The target is an anti-anti-sigma regulatory factor (antagonist of anti-sigma factor) from Gammaproteobacteria.

Target sequence: MSVETKSSTDGSVTISIRGQFDFGVVNQFRKAYEAHPQARSFCVDMRQTVRIDSSALGMLLNMRLYLGGNRAKIRIINCSNEIRKIFEIAKFEKSFIIESDADVL

Starting nanobody, numbered sequentially along the chain: EVQLVESGGGLVKPGGSLRLSCAASGFSIIGVMMAWFRQAPGKEREFVSAILGGGVTLYADSVKGRFTISRDNAKNSLYLQMNSLRAEDTAVYYCAAVFYLTASWFKAESVDYWGQGTLVTVSS

In silico complex, binder last:
């Protein structure tokens, strides 16, 4: 598993999570968004994310709090159908912009 | 070794209250979905309540408004406050841990570790 970041010229930062998004990456994930205090927005890319634990939900909520709560602009993209359903159960659409491929519900 | 040890069960009259505890060891409950299930005599284990790593709480319709799930990360413990108890709440209550989430998280088959259970009897 890994956490990688990529900055874009439009001021966005993409954090890509490969494998398990779980407690084992808590420090990597925290450092990924803390290292970019000038970012205008963040995108969490889950295309290569195989599964998540409950700590992943907490890590995303902590990221949002750190970035200013309601002012934070965080998109979660490329979720598998199963992971999107988990976010829906957790009511994450109230706190994050969750996007999937156009042909996935 | 992962262990979940429930306590706080007992005999209580209808309308009464009990508080169940579950002490976890061998892992940190931070980030783990912790849940309560129950099993009445002759029935299958059923979902009661869960608390997710983000603090989201979920309840079966039959207990909503009467039961409150909580956790204490410092004590590595899970709790279930049960109020307005009814005869149909009589069951063995099990602490459960789910390490990785699925869309079927509320089913017994998704549980990774179970406690031994604590008996709650609601009777006159």
């Amino acid at each position: 598993m890994s956490v990688e970041t990529k900055s874009s010229t439009d001021g966005s930062v993409t954090i890509s999570i490969r494998g398990q998004f779980d407690f084992g990456v808590v420090n990597q994930f925290r450092k990924a968004y803390e290292a970019h205090p000038q970012a205008r927005s963040f995108c969490v890319d889950m295309r290569q994310t195989v599964r998540i634990d409950s700590s992943a939900l907490g890590m995303l909520l902590n990221m949002r709090l750190y970035l200013g709560g309601n002012r934070a602009k965080i998109r979660i993209i490329n979720c598998s159908n199963e992971i999107r359903k988990i976010f829906e159960i957790a009511k994450f659409e109230k706190s994050f912009i969750i996007e999937s491929d156009a042909d996935v519900l | 070794e992962v262990q979940l040890v429930e306590s706080g069960g007992g005999l209580v009259k209808p309308g009464g209250s009990l508080r169940l505890s579950c002490a976890a060891s061998g892992f940190s409950i931070i980030g783990v979905m912790m849940a309560w299930f129950r099993q009445a005599p002759g029935k299958e284990r059923e979902f009661v309540s869960a608390i997710l790593g983000g603090g989201v709480t979920l309840y079966a319709d039959s207990v909503k408004g009467r039961f409150t799930i909580s956790r204490d990360n410092a004590k590595n413990s899970l709790y279930l406050q049960m109020n307005s108890l009814r005869a149909e709440d009589t069951a063995v209550y099990y602490c459960a841990a789910v390490f990785y989430l699925t869309a079927s998280w509320f089913k017994a088959e998704s549980v990774d570790y179970w406690g031994q259970g604590t008996l709650v009897t609601v009777s006159s």

All structures and effects on binding described here are computed predictions, not measurements.

Round 1 changes the binder's valine 32 to lysine and tyrosine 100 to arginine, and comes out behind in the prediction. In the starting design, which remains the template, Val32 only grazes target Ser54, but Tyr100 in CDR3 lies against target Gln20, Asp22, Arg51, Ile52 and Asp53 and hydrogen-bonds to Asp22. The variant cannot be placed reliably, so losing that ring is only a plausible cause.

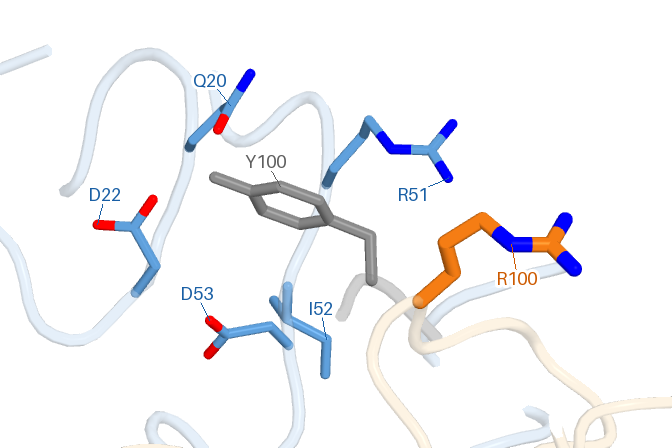
Tyrosine 100 (old side chain, gray) to arginine (new, orange), with target Gln20, Asp22, Arg51, Ile52 and Asp53 in blue. In every panel, a dashed line is a polar contact in that particular model; some don't hold up in repeat predictions, and the text doesn't count them.

Round 2 swaps leucine 52 to asparagine and glycine 53 to glutamine in CDR2, and the pair falls behind. The template's Leu52 rests on target Leu57, and its Gly53 backbone hydrogen-bonds to target Ser54. The new contacts are uncertain, but asparagine may suit that hydrophobic spot poorly, and glutamine may crowd a close backbone approach.

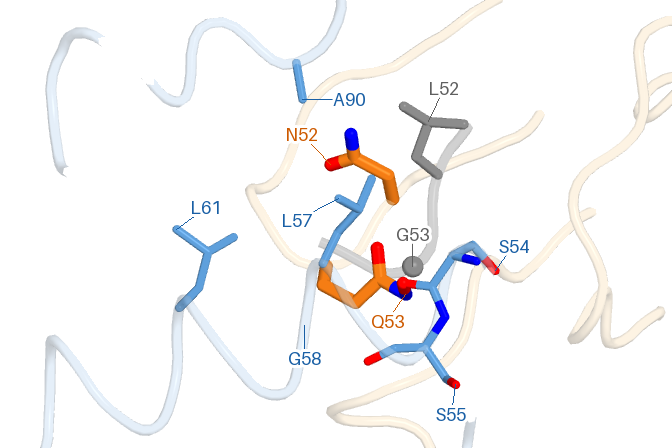
Leucine 52 to asparagine and glycine 53 to glutamine, near target Ser54, Leu57 and Leu61.

In round 3, glycine 54 to proline with leucine 101 to tyrosine comes out behind. Binder Gly54 hardly meets the target, whereas Leu101 nestles among target Ile52, Asp53, Ser54, Leu57 and Ile86, with a main-chain hydrogen bond to the Ile52 backbone. Tyrosine could be too large or proline too rigid, and there is no dependable structure to decide.

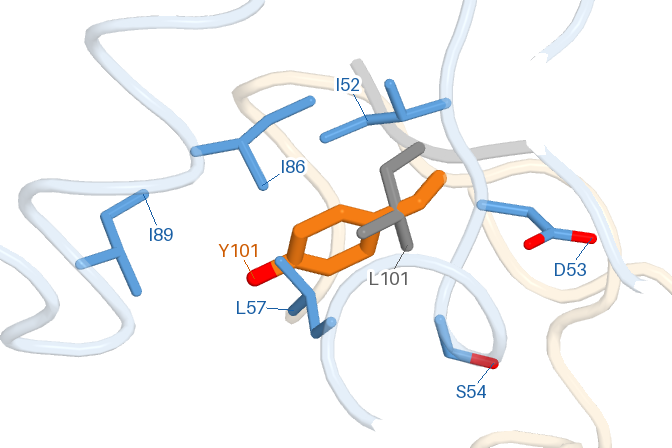
Leucine 101 to tyrosine, among target Ile52, Leu57, Ile86 and Ile89.

Round 4 takes valine 32 to alanine and tryptophan 105 to phenylalanine. It comes out far ahead in the prediction and becomes the template. Trp105 leaned on target Ile89, while Phe105 reaches Ile86 as well, suggesting that the smaller ring fits this helix better. Ala32 skims target Ser54 as valine did, and binder Met33 loses its backbone hydrogen bond to that serine. Neither swap is tested alone, so the credit cannot be divided.

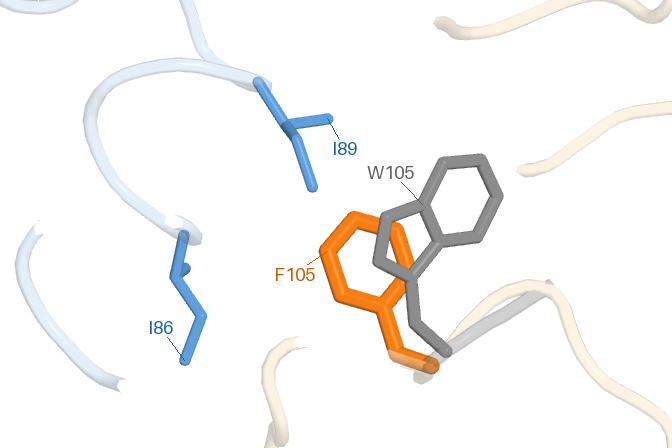
Tryptophan 105 to phenylalanine, beside target Ile86 and Ile89.

With glycine 54 to leucine and leucine 101 to glutamate, round 5 lands far behind. Binder Gly54 only brushes target Gly58 and Leu61 in the template. The variant's position is unresolved, but burying a charge where Leu101 meets target Ile52, Leu57 and Ile86 would probably be costly.

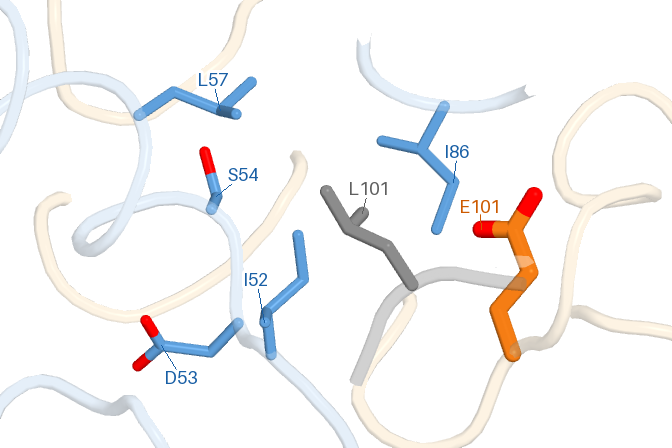
Leucine 101 to glutamate, with the variant laid onto the template's pose beside target Ile52, Leu57 and Ile86.

Round 6, alanine 32 to serine plus leucine 58 to tryptophan, finishes far behind in the prediction. The template's Ala32 makes little contact, while its Leu58 sits against target Ile89. Tryptophan may be too bulky there, though without a trustworthy pose the serine cannot be cleared.

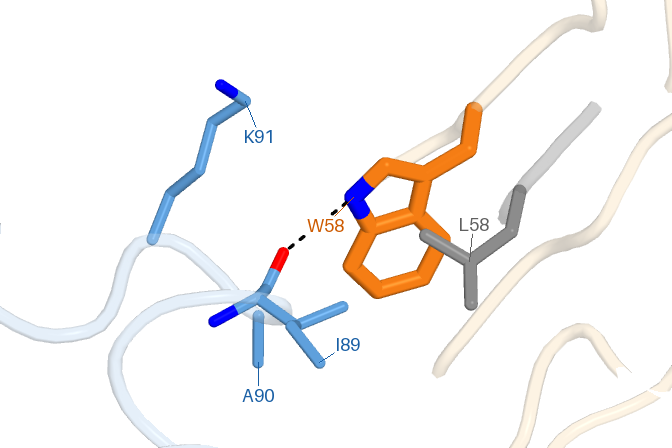
Leucine 58 to tryptophan, near target Ile89, Ala90 and Lys91.

Round 7 makes a single swap, leucine 101 to phenylalanine, and comes out far behind. No reliable arrangement emerges, but here the loss belongs to one position. Both side chains are hydrophobic, so the site formed by target Ile52, Leu57 and Ile86 appears to select for size and shape as well.

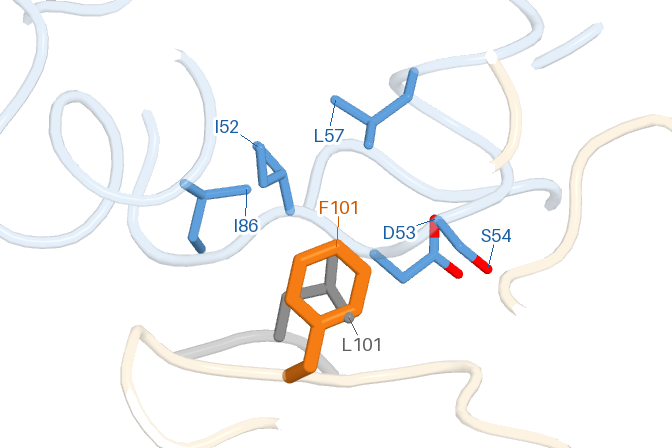
Leucine 101 to phenylalanine, with target Ile52, Asp53, Ser54, Leu57 and Ile86.

Changing glycine 54 to glutamine and phenylalanine 105 to serine puts round 8 far behind. Gln54 gains a hydrogen bond to target Asn62, but Ser105 keeps no lasting contact where the ring covered target Ile86 and Ile89. Binder Leu58 also leaves Ile89, and binder Gly31 loses its backbone bond to target Ser54. The new polar contact apparently cannot repay these losses.

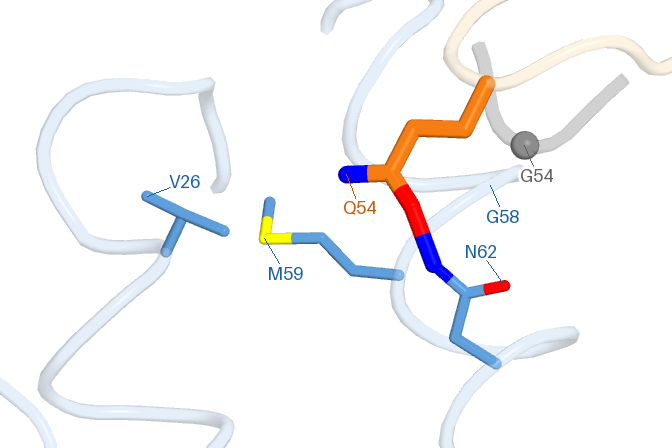
Glycine 54 to glutamine, with the old binder laid onto the new pose near target Val26, Gly58, Met59 and Asn62.

Round 9 pairs alanine 32 to tyrosine with tyrosine 100 to threonine, and the prediction puts it far behind. How this variant sits is unclear. Threonine probably cannot span the target loops around Asp22 and Arg51 as Tyr100 does, and a large ring at binder position 32 might crowd target Ser54.

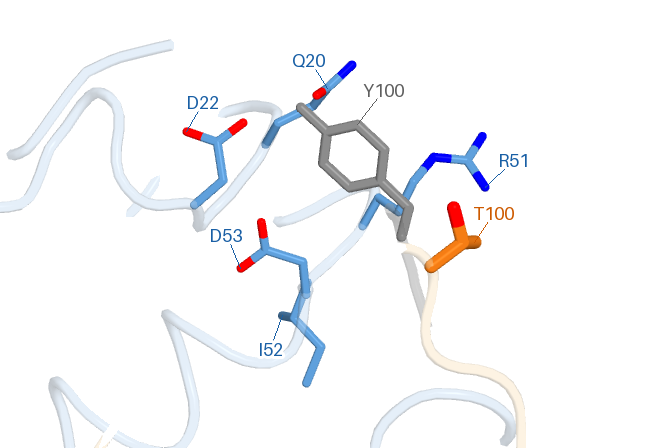
Tyrosine 100 to threonine, facing target Gln20, Asp22, Arg51, Ile52 and Asp53.

In round 10, leucine 58 to tyrosine and phenylalanine 99 to valine together come out far behind. Tyr58 lies on target Ala90, where leucine met Ile89. Val99 grazes target Asp53, where phenylalanine also grazed Ser54. Binder Gly53 loses its hydrogen bond to the Ser54 backbone, which may matter: swaps can disturb contacts elsewhere.

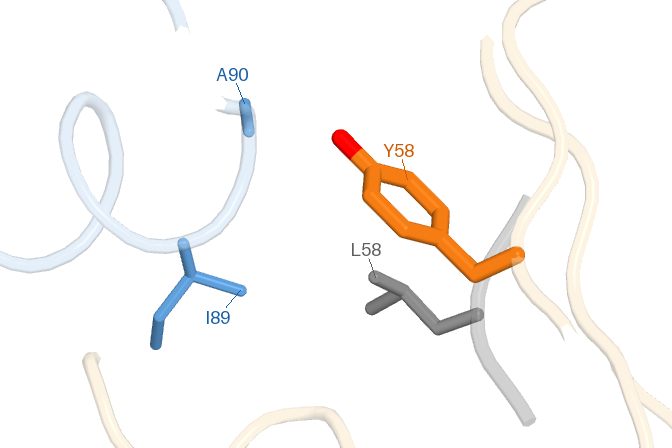
Leucine 58 to tyrosine, next to target Ile89 and Ala90.

Round 11 swaps serine 104 to glutamate and phenylalanine 106 to leucine. It comes out ahead, and both swaps enter the template. Leu106 settles onto target Ile89, which Phe106 scarcely reached, while binder Leu58 gives up that contact. Neither serine nor glutamate at 104 engages the target consistently. The repacking is a possible explanation, but glutamate could contribute indirectly.

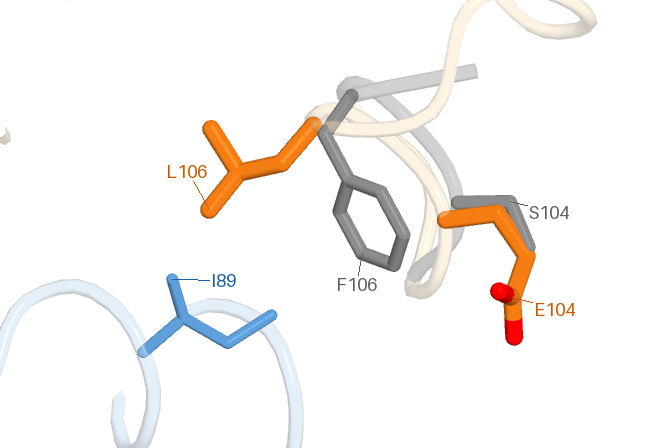
Serine 104 to glutamate and phenylalanine 106 to leucine, with target Ile89.

Phenylalanine 99 to lysine, alone in round 12, comes out ahead in the prediction and is carried forward. Phe99 lightly touched target Asp53, and Lys99 does little more with Asp53 and Ser54, while binder Leu106 loses its packing on target Ile89. Attraction between lysine and the aspartate is conceivable, but the contacts do not explain the gain.

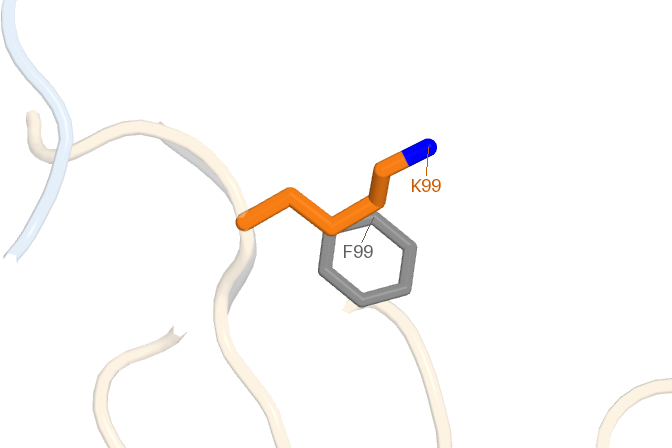
Phenylalanine 99 to lysine, with no target residue close enough to be drawn.

Round 13 changes glycine 31 to histidine and leucine 101 to asparagine, and drops far behind. In the template, both positions hydrogen-bond backbone to backbone, Gly31 with target Ser54 and Leu101 with target Ile52. The variant has no dependable placement. Asparagine is near leucine in size, so its polarity is a reasonable suspect, although histidine may share the blame.

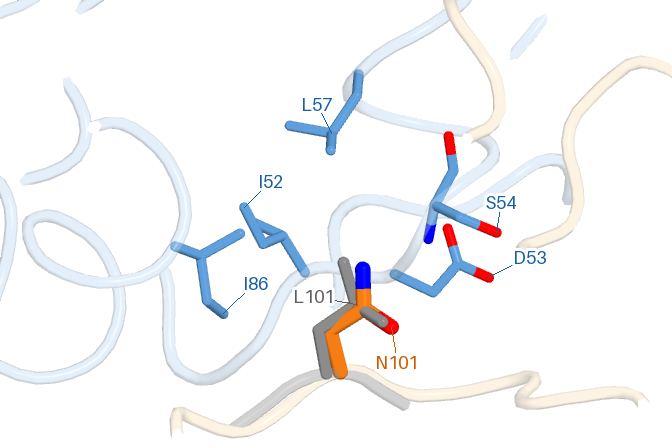
Leucine 101 to asparagine, among target Ile52, Asp53, Ser54, Leu57 and Ile86.

Round 14 tries tyrosine 100 to leucine by itself, and comes out behind. Leu100 still meets target Gln20, Arg51 and Asp53, but the packing on Asp22 and Ile52 is gone, along with the hydrogen bond to Asp22. This largely polar patch seems to reward tyrosine's broad ring and hydrogen-bonding ability.

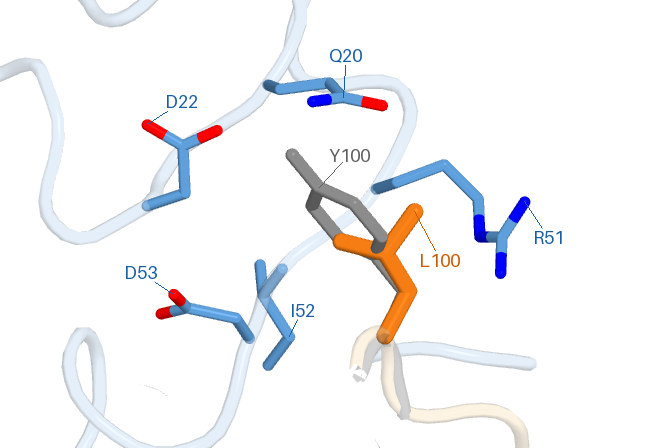
Tyrosine 100 to leucine, against target Gln20, Asp22, Arg51, Ile52 and Asp53.

Leucine 52 to isoleucine and leucine 101 to tryptophan leave round 15 far behind in the prediction. Both binder leucines press on target Leu57 in the template, and their replacements cannot be located with confidence. Tryptophan likely overfills the site, consistent with round 7, while isoleucine's own effect is unknown.

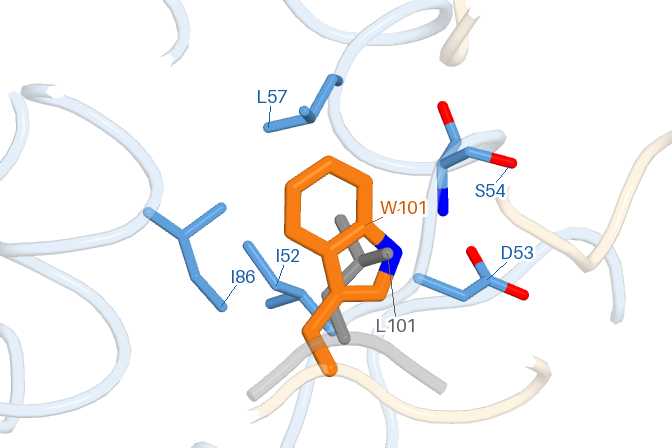
Leucine 101 to tryptophan, beside target Ile52, Leu57 and Ile86.

Round 16, isoleucine 51 to valine, comes out about level, so the template stays. Either binder residue makes only glancing contact with target Ser54, which may be why removing a methyl group matters so little.

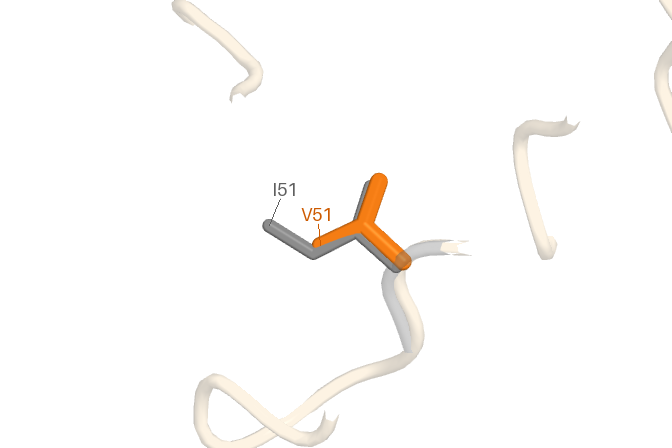
Isoleucine 51 to valine, with no target residue near enough to be shown.

Round 17 swaps isoleucine 30 to leucine and glycine 31 to valine in CDR1. It roughly ties in the prediction and is not kept. Ile30 rested on target Phe23, but Leu30 merely brushes target Ser55. Val31 takes over Phe23, in place of glycine's backbone bond to target Ser54. Binder Tyr100 trades packing on target Gln20 for a hydrogen bond, and binder Leu106 regains target Ile89. Gains and losses may simply cancel.

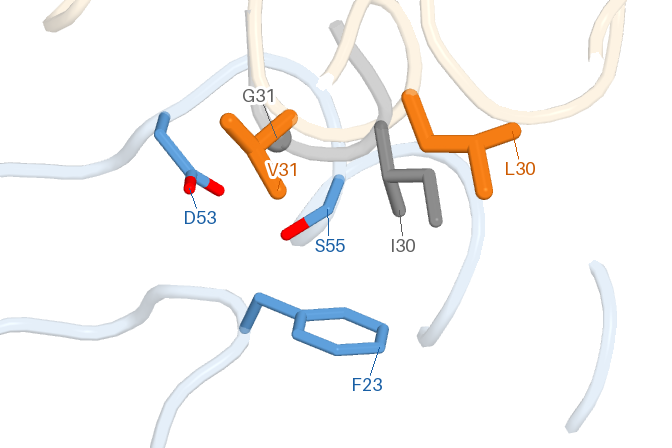
Isoleucine 30 to leucine and glycine 31 to valine, near target Phe23, Asp53 and Ser55.

The best design overall is the template from round 12, far ahead of the start in the prediction. It carries valine 32 to alanine, phenylalanine 99 to lysine, serine 104 to glutamate, tryptophan 105 to phenylalanine and phenylalanine 106 to leucine.

Final sequence: EVQLVESGGGLVKPGGSLRLSCAASGFSIIGAMMAWFRQAPGKEREFVSAILGGGVTLYADSVKGRFTISRDNAKNSLYLQMNSLRAEDTAVYYCAAVKYLTAEFLKAESVDYWGQGTLVTVSS

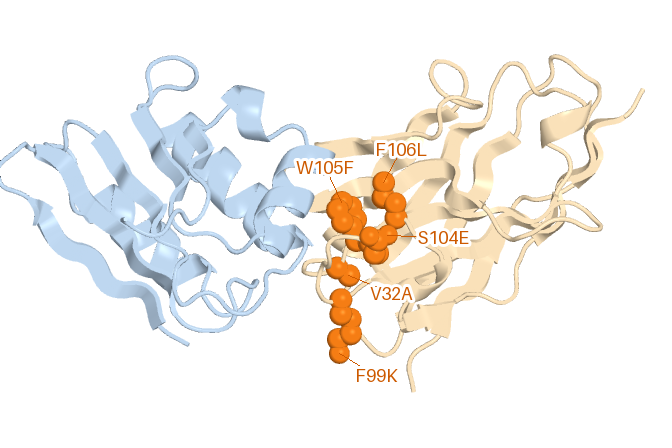
The whole final complex, with the target pale blue, the binder pale orange and side chains that differ from the start as orange spheres.

The predictions favor a binder anchored by CDR3. Leucine at 101 sits among target Ile52, Leu57 and Ile86, tyrosine at 100 spans the target loops and bonds to Asp22, and phenylalanine at 105 covers target Ile86 and Ile89. Binder Ala103 lies against target Glu82 and Lys85, bonding to Glu82 through its backbone. From the other loops, hydrophobic Ile30 and Leu52 meet target Phe23 and Leu57 respectively, while Gly31 and Gly53 bond to the backbone of target Ser54, though the pair at 30 and 31 has some latitude. At the binder's margins, lysine is favored over phenylalanine at 99, while Ala32, Glu104 and Leu106 are supported only as parts of paired swaps.

Above all, the predictions favor leaving Leu101 alone, since every variant with an aromatic, polar or charged replacement falls behind. They also argue against replacing Tyr100 and, on the weaker evidence of paired swaps, against a small polar residue at 105, large rings at 58, or giving up the binder's glycines at 53 and 54.